The target was an RNA polymerase I specific initiation factor from Agaricomycetidae, possibly a single domain of it. Its binding site was largely helical, with aliphatic and aromatic side chains bordered by polar and charged ones.

Target sequence: MMLRNQDDREHILQELIIQLIQSERHREALDELELYLPTFPYQNNPILHIYAGLISLYLAQPSAPNDAFNAALLRDAQFHFEHAQSVDPDNVVAQGFLNRIPALFNTQQTRQANEPDSEEEDINSMVLDDNPKRKRVRT

The starting design was a helical minibinder of 69 residues: MRRRLKRELRRWFRRFARREERRLRRRGASRRSRRRVRSLLRLIEIFLEKWSSPMIEDFIDFFRELARQ

Predicted starting complex, target first:
Amino acid sequence: MMLRNQDDREHILQELIIQLIQSERHREALDELELYLPTFPYQNNPILHIYAGLISLYLAQPSAPNDAFNAALLRDAQFHFEHAQSVDPDNVVAQGFLNRIPALFNTQQTRQANEPDSEEEDINSMVLDDNPKRKRVRT
Amino acid sequence: MRRRLKRELRRWFRRFARREERRLRRRGASRRSRRRVRSLLRLIEIFLEKWSSPMIEDFIDFFRELARQ
């Protein structure tokens, strides 16, 4: 008895989505979420809205390092996180992603090459001190 | 390479996840609410392994900040 019918349906959808994502079927997972999310009782579950936002954000990633994020999918992610926040205003995950998505529209996140700014400053291994001085020339 | 960044991101995410689970227990959240949060944290962790480098760089500070709060 641990589940009532509504809880079961929400839980089953959550598990289906996780299984689809683990099988690399991301578009199918998003399509299933978008099919059910407008309907009761799924629309009142903030976690399912966050799932859709995360999958939209994953799909928005550029295929090549210098390409921009897909703007329509970024807006879809914003829409889903905003809905999660409207259902659960205290949800720090939805708020945190909403705060970061605008920067992704800037598209030039890959200008730093493939490495972050601390590129290699490395630490190499574990060193506590500073540094590595070993800068090597790469081809 | 990018593996270092993924490990850092995963570390900050796990600290955030542990804080969220504790917060729910302290507020007396229901078992249904705790299960929902745990499912969310599982999905995020799965996506941390799949995200590309540009997204990882953008989100390291995000999870670091969440974990500090």

Nothing was measured at the bench: all structures and effects on binding were computed predictions. Each round applied replacements to the running best and was compared with it.

## Round 1: position 51

The replacement p.Trp51Phe altered a binder loop residue that lay against target Tyr58 and Phe97. The variant ranked better and became the running best. Phenylalanine met target Leu57, Tyr58 and Gln61, suggesting that the smaller ring fitted more comfortably along that helix.

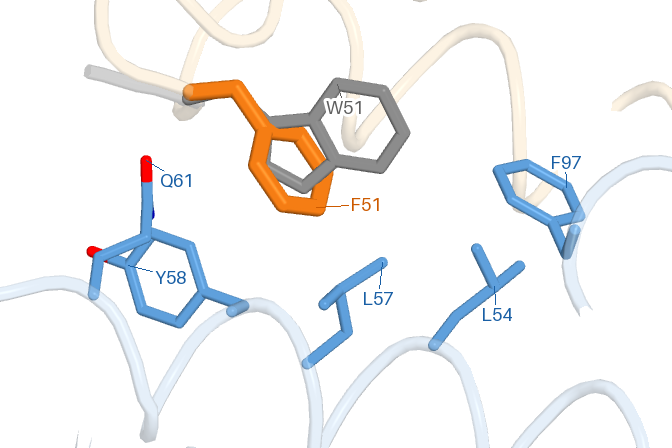
Binder p.Trp51Phe (old side chain gray, new orange) beside target Leu57, Tyr58, Gln61 and Phe97 (blue). In every panel, a dashed line is a polar contact in that particular model; the text counts only contacts that most of the models share.

## Round 2: positions 40 and 62

Before p.Leu40Met/p.Phe62Tyr, binder Leu40 in helix 2 touched target Ile47, Ile50 and Val93, while binder Phe62 in helix 3 covered target Val93, Gly96 and Phe97. The pair ranked worse and was dropped. Methionine retained leucine's partners, whereas tyrosine left target Val93 and Phe97 and hydrogen-bonded to Asn99. That exchange of nonpolar for polar contact may have been unfavorable, although either replacement could have been responsible.

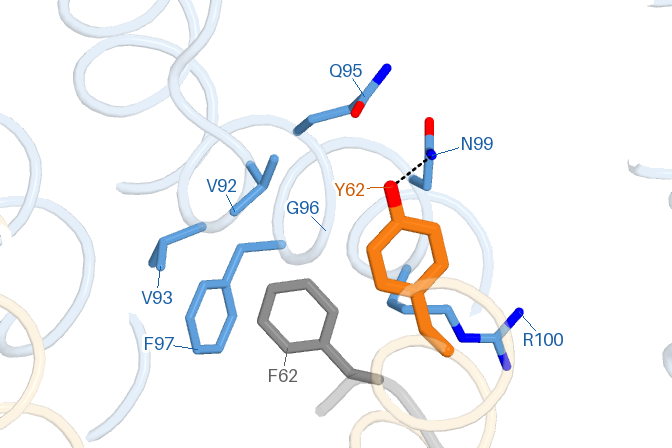
Binder p.Phe62Tyr with target Val93, Gly96, Phe97, Asn99 and Arg100.

## Round 3: positions 40 and 55

With p.Leu40Glu/p.Met55Gln, the same leucine changed alongside a helix 3 methionine that contacted target Leu57, Gln61, Phe69 and Leu104. A large predicted loss followed. Of their target partners, glutamate kept only Ile47 and glutamine only Phe69. Both polar groups were probably ill suited to these mostly hydrophobic surfaces.

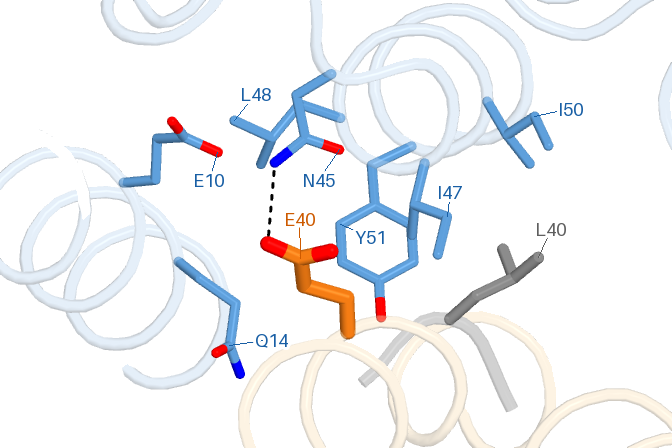
Binder p.Leu40Glu near target Ile47, Ile50 and Tyr51.

## Round 4: positions 16 and 66

The pair p.Phe16Met/p.Leu66Lys replaced a helix 1 ring resting on target Val92 and Val93 and a helix 3 leucine touching target Val92. It ranked far worse. Methionine no longer reached target Val93, while lysine added a hydrogen bond to target Gln95. Poorer hydrophobic cover of the valines was a plausible cause, but neither replacement was tested alone.

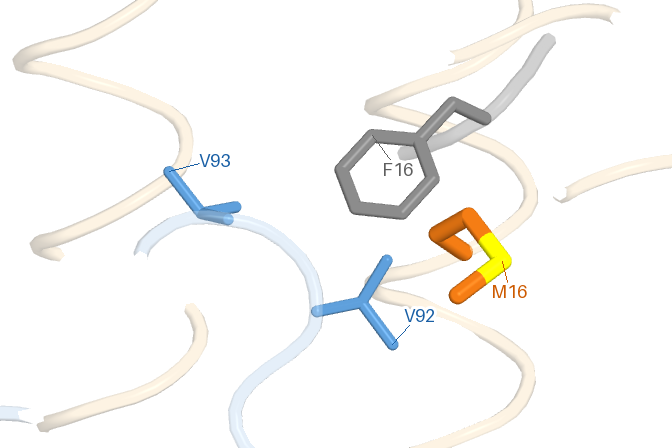
Binder p.Phe16Met beside target Val92 and Val93.

## Round 5: position 55

Here p.Met55Gln was made alone, removing the methionine that spanned target Leu57, Gln61, Phe69 and Leu104. The predicted loss was large. The binder could not be placed reliably, so its contacts were unknown. Since glutamine resembles methionine in length, polarity was the likelier problem.

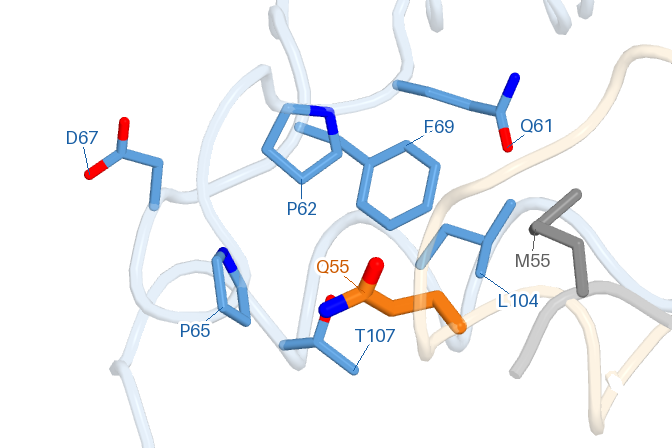
Binder p.Met55Gln, overlaid on the earlier design's pose, near target Gln61, Phe69 and Leu104.

## Round 6: position 64

The replacement p.Arg64Ile changed a helix 3 residue with no persistent target contact. This design ranked worse. Isoleucine also stayed clear of the target, so local contacts offered no explanation, although elsewhere binder Phe16 parted from target Val92 and Val93.

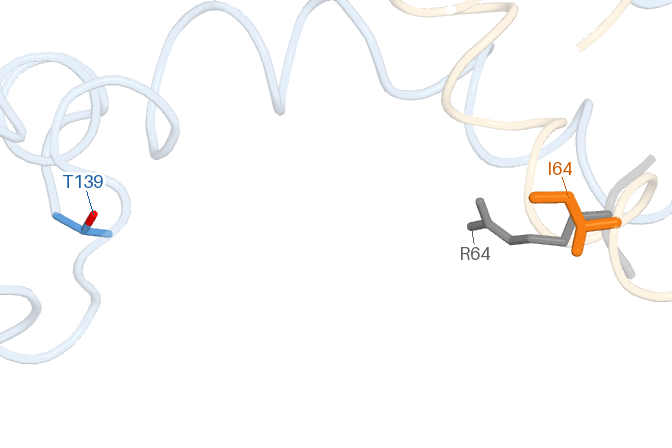
Binder p.Arg64Ile with target Thr139.

## Round 7: position 32

In helix 2, p.Arg32Phe removed an arginine that formed salt bridges with target Asp7 and Glu10. The result was a large predicted loss. Phenylalanine still touched target Asp7, but a neutral ring cannot pair with carboxylates, and this acidic patch appeared to favor a positive charge.

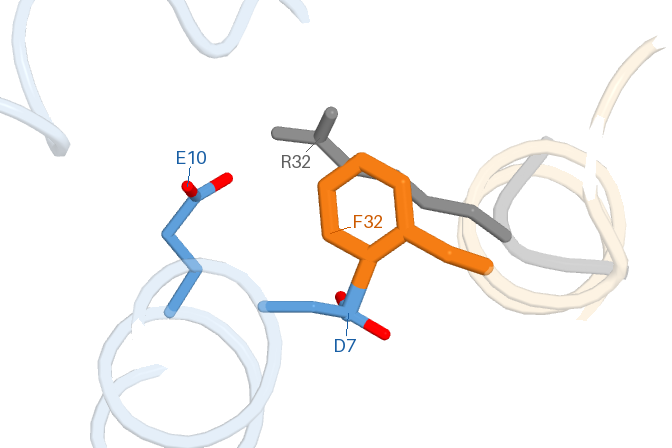
Binder p.Arg32Phe beside target Asp7 and Glu10.

## Round 8: positions 47 and 62

In p.Phe47Trp/p.Phe62Tyr, a helix 2 ring lying among target Ile21, Leu54, Ile55 and Tyr58 changed together with the ring over target Val93, Gly96 and Phe97. The variant ranked far worse, and no dependable model of the complex emerged. Tryptophan may have been too bulky, though the accompanying tyrosine prevented a firm attribution.

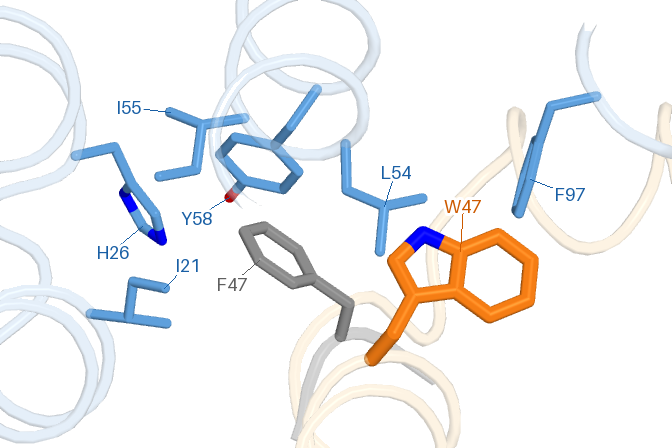
Binder p.Phe47Trp among target Ile21, Leu54, Ile55 and Tyr58.

## Round 9: position 50

The helix 2 lysine replaced in p.Lys50Met made a salt bridge with target Glu24 and hydrogen bonds to target His26 and the Ile21 backbone. Methionine ranked worse. It settled against target Ile21, Ile55 and Tyr58 as the binder shifted, and this packing apparently did not compensate for the missing amino group.

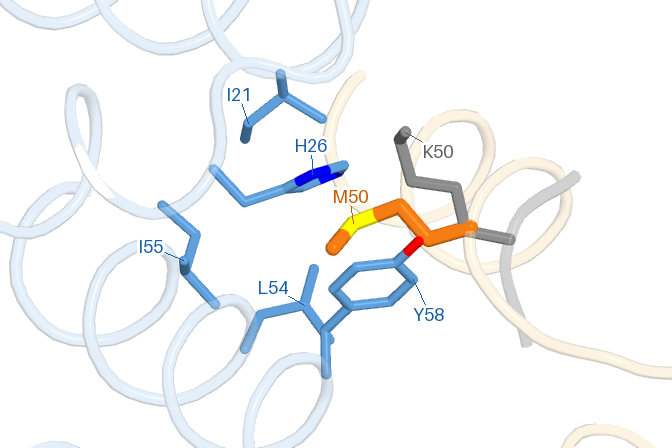
Binder p.Lys50Met, with the old binder overlaid on the new pose, near target Ile21, His26, Ile55 and Tyr58.

## Round 10: positions 20 and 51

Next, p.Glu20Gly/p.Phe51Lys altered a helix 1 glutamate that grazed target Val92 and the loop ring against target Leu57, Tyr58 and Gln61. A large predicted loss resulted, and the binder's placement was uncertain. Glycine could have destabilized the helix, and lysine could have disrupted the loop's hydrophobic contact.

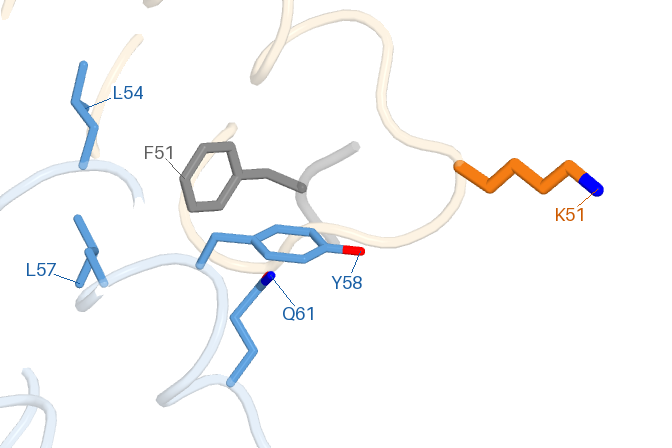
Binder p.Phe51Lys, overlaid on the earlier design's pose, with target Leu57, Tyr58 and Gln61.

## Round 11: positions 20 and 44

Both residues in p.Glu20Gln/p.Ile44Val were peripheral, the glutamate just reaching target Val92 and the helix 2 isoleucine brushing target Leu54 and Val93. The combination ranked worse. Glutamine had no lasting contact and valine kept the same light ones, changes too small to explain the result clearly.

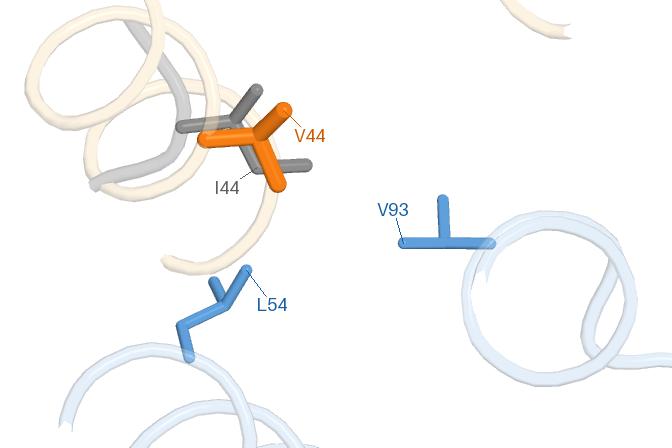
Binder p.Ile44Val near target Leu54 and Val93.

## Round 12: positions 44 and 62

The replacements p.Ile44Thr/p.Phe62His involved that same isoleucine and the ring covering target Val93, Gly96 and Phe97. They ranked far worse. Threonine made no consistent contact, while histidine, like tyrosine earlier, left target Val93 and Phe97 and hydrogen-bonded to Asn99. Reduced hydrophobicity at either position may have been responsible.

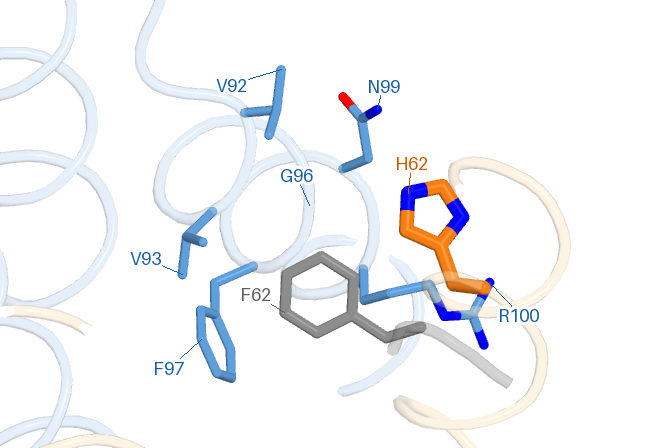
Binder p.Phe62His with target Gly96, Phe97, Asn99 and Arg100.

## Round 13: position 47

The single replacement p.Phe47Leu exchanged the ring set among target Ile21, Leu54, Ile55 and Tyr58. It brought a large predicted gain and was carried forward. Leucine kept all these partners except target Ile21, and neighboring binder Leu48 reached target Phe97. A smaller hydrophobic side chain probably let helix 2 sit better, consistent with the loss seen in the tryptophan-containing variant.

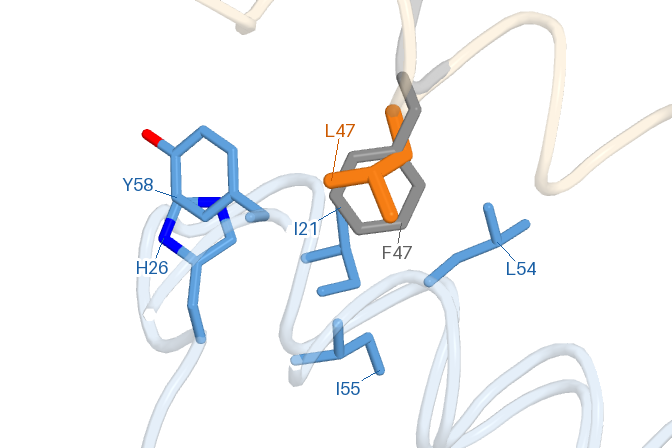
Binder p.Phe47Leu among target Ile21, Leu54, Ile55 and Tyr58.

## Round 14: positions 52 and 58

Before p.Ser52Arg/p.Asp58Leu, the loop serine hydrogen-bonded to target Gln61, and the helix 3 aspartate formed a salt bridge with target Arg100. The ranking was essentially unchanged, and the running best stood. Arginine kept the backbone bond to target Gln61 and added one to the backbone of target Pro62, while leucine met target Phe97, Arg100 and Leu104. These additions may have balanced the lost interactions, including those of binder Phe16.

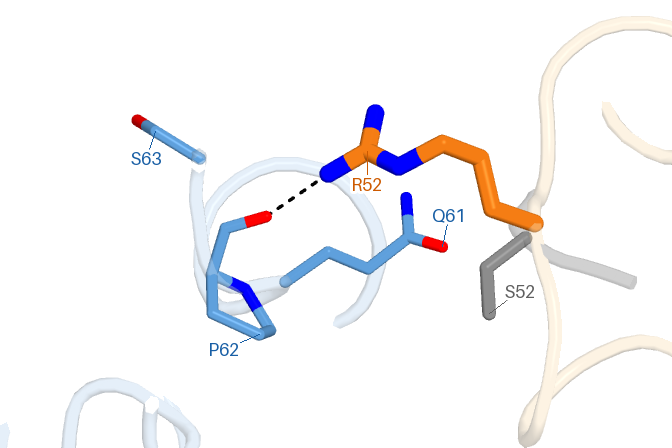
Binder p.Ser52Arg beside target Gln61, Pro62 and Ser63.

## Round 15: positions 1 and 62

In p.Met1Ser/p.Phe62Ile, the terminal methionine had only skimmed target Glu115, whereas the phenylalanine by now lay on target Gly96, Phe97 and Arg100. This variant ranked better and became the running best. Serine had no stable contact, isoleucine preserved the ring's partners, and binder Phe63 reached target Phe97. A compact nonpolar residue may have suited position 62, though its contribution was not isolated.

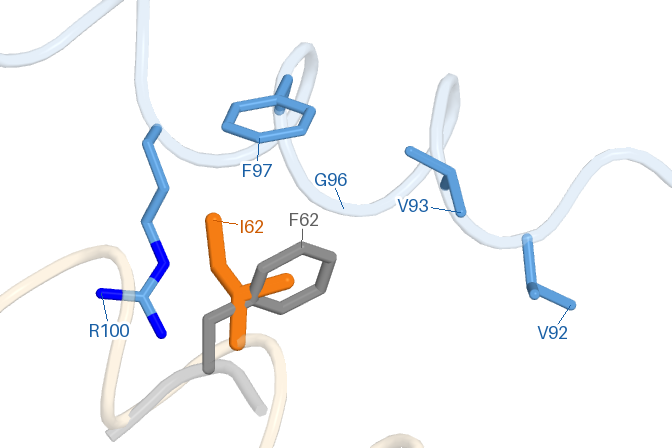
Binder p.Phe62Ile against target Gly96, Phe97 and Arg100.

## Round 16: positions 39 and 58

The pair p.Ser39Ala/p.Asp58Met replaced a helix 2 serine hydrogen-bonded to target Gln14 and the aspartate paired with target Arg100. There was a predicted gain, and both were retained. Alanine still touched target Gln14 and kept a backbone hydrogen bond to target Tyr51, while methionine lay against target Arg100. The lost polar bonds thus seemed dispensable, and the helix-forming tendency of either new residue may have helped.

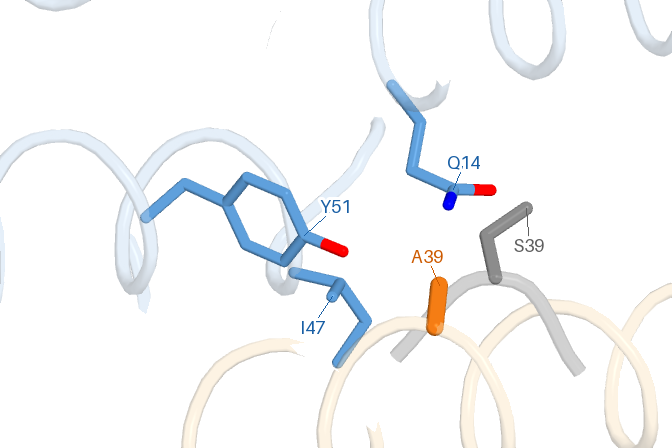
Binder p.Ser39Ala near target Gln14, Ile47 and Tyr51.

## Round 17: positions 40 and 58

With p.Leu40Arg/p.Met58Ser, the leucine on target Ile47, Ile50 and Val93 changed along with the methionine on target Arg100. The design ranked worse. Arginine kept target Ile47 and gained a backbone hydrogen bond to target Tyr51, while serine scarcely reached target Arg100. The binder shifted, and its Arg32 and Arg36 lost their salt bridges, perhaps because the hydrophobic patch could not accommodate a charge.

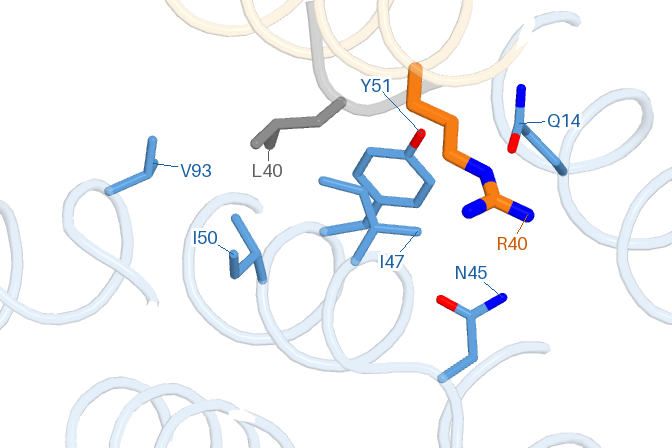
Binder p.Leu40Arg with target Ile47, Ile50, Tyr51 and Val93.

## Round 18: position 50

The replacement p.Lys50Leu removed the lysine that paired with target Glu24, bonded to the target Ile21 backbone and leaned on target Tyr58. A predicted loss followed. Leucine touched target His26 and Tyr58 without polar bonds, which, as with methionine, suggested that the charged tip mattered.

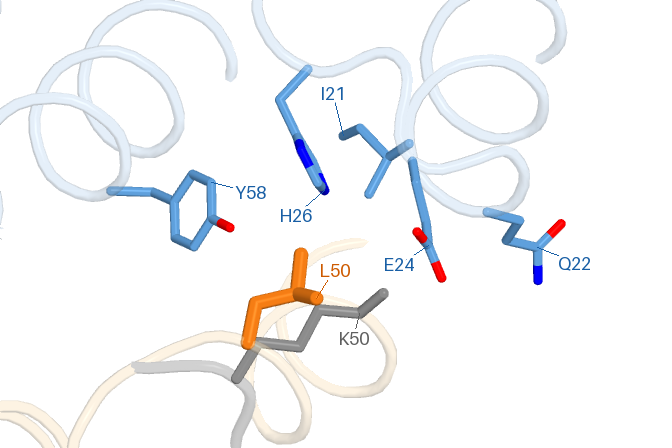
Binder p.Lys50Leu near target Ile21, Glu24, His26 and Tyr58.

## Round 19: position 51

In p.Phe51Glu, the loop ring against target Leu57, Tyr58 and Gln61 was replaced alone. The variant ranked far worse. Glutamate hydrogen-bonded to target Gln61 but made none of the ring's packing contacts, and binder Ser52 lost its backbone bond to that glutamine. The position appeared to need a nonpolar surface.

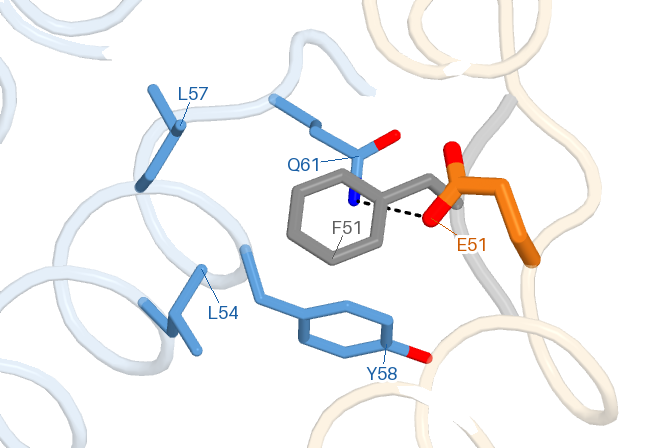
Binder p.Phe51Glu beside target Leu54, Leu57, Tyr58 and Gln61.

## The final design

The best design overall came from round 16, carried p.Met1Ser/p.Ser39Ala/p.Phe47Leu/p.Trp51Phe/p.Asp58Met/p.Phe62Ile, and ranked far better than the start, with a confidently predicted interface.

Final sequence: SRRRLKRELRRWFRRFARREERRLRRRGASRRSRRRVRALLRLIEILLEKFSSPMIEMFIDIFRELARQ

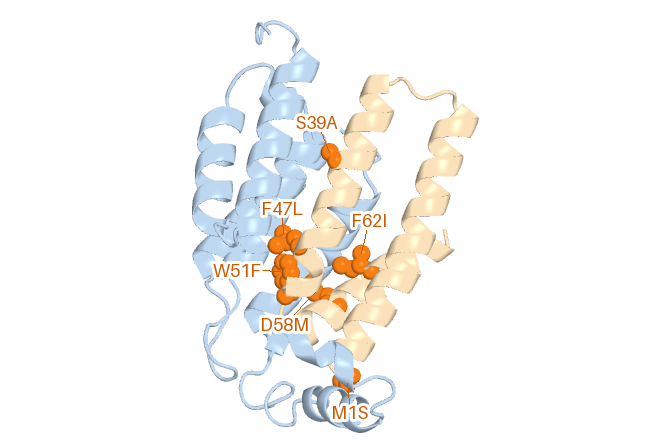
The final complex, with the target pale blue, the binder pale orange and side chains differing from the start as orange spheres.

The predictions favored a hydrophobic center built from side chains of moderate size. The clearest cases were binder Leu47 on target Leu54, Ile55 and Tyr58, and binder Phe51 on target Leu57, Tyr58 and Gln61, each preferred to a larger aromatic residue. Binder Met55, against target Leu57, Phe69 and Leu104, was strongly preferred to glutamine. Paired replacements gave more tentative support to binder Phe16, Ala39, Leu40, Met58, Ile62 and Leu66.

At the edges, the predictions favored positive charges facing target carboxylates: binder Arg32 opposite target Asp7 and Glu10, and binder Lys50 opposite target Glu24. They argued against making these positions hydrophobic, and against polar or charged residues at binder positions 51 and 55 and, less certainly, 40 and 62. Variants that gave up hydrophobic packing at positions 51 or 62 ranked worse even when they gained a hydrogen bond.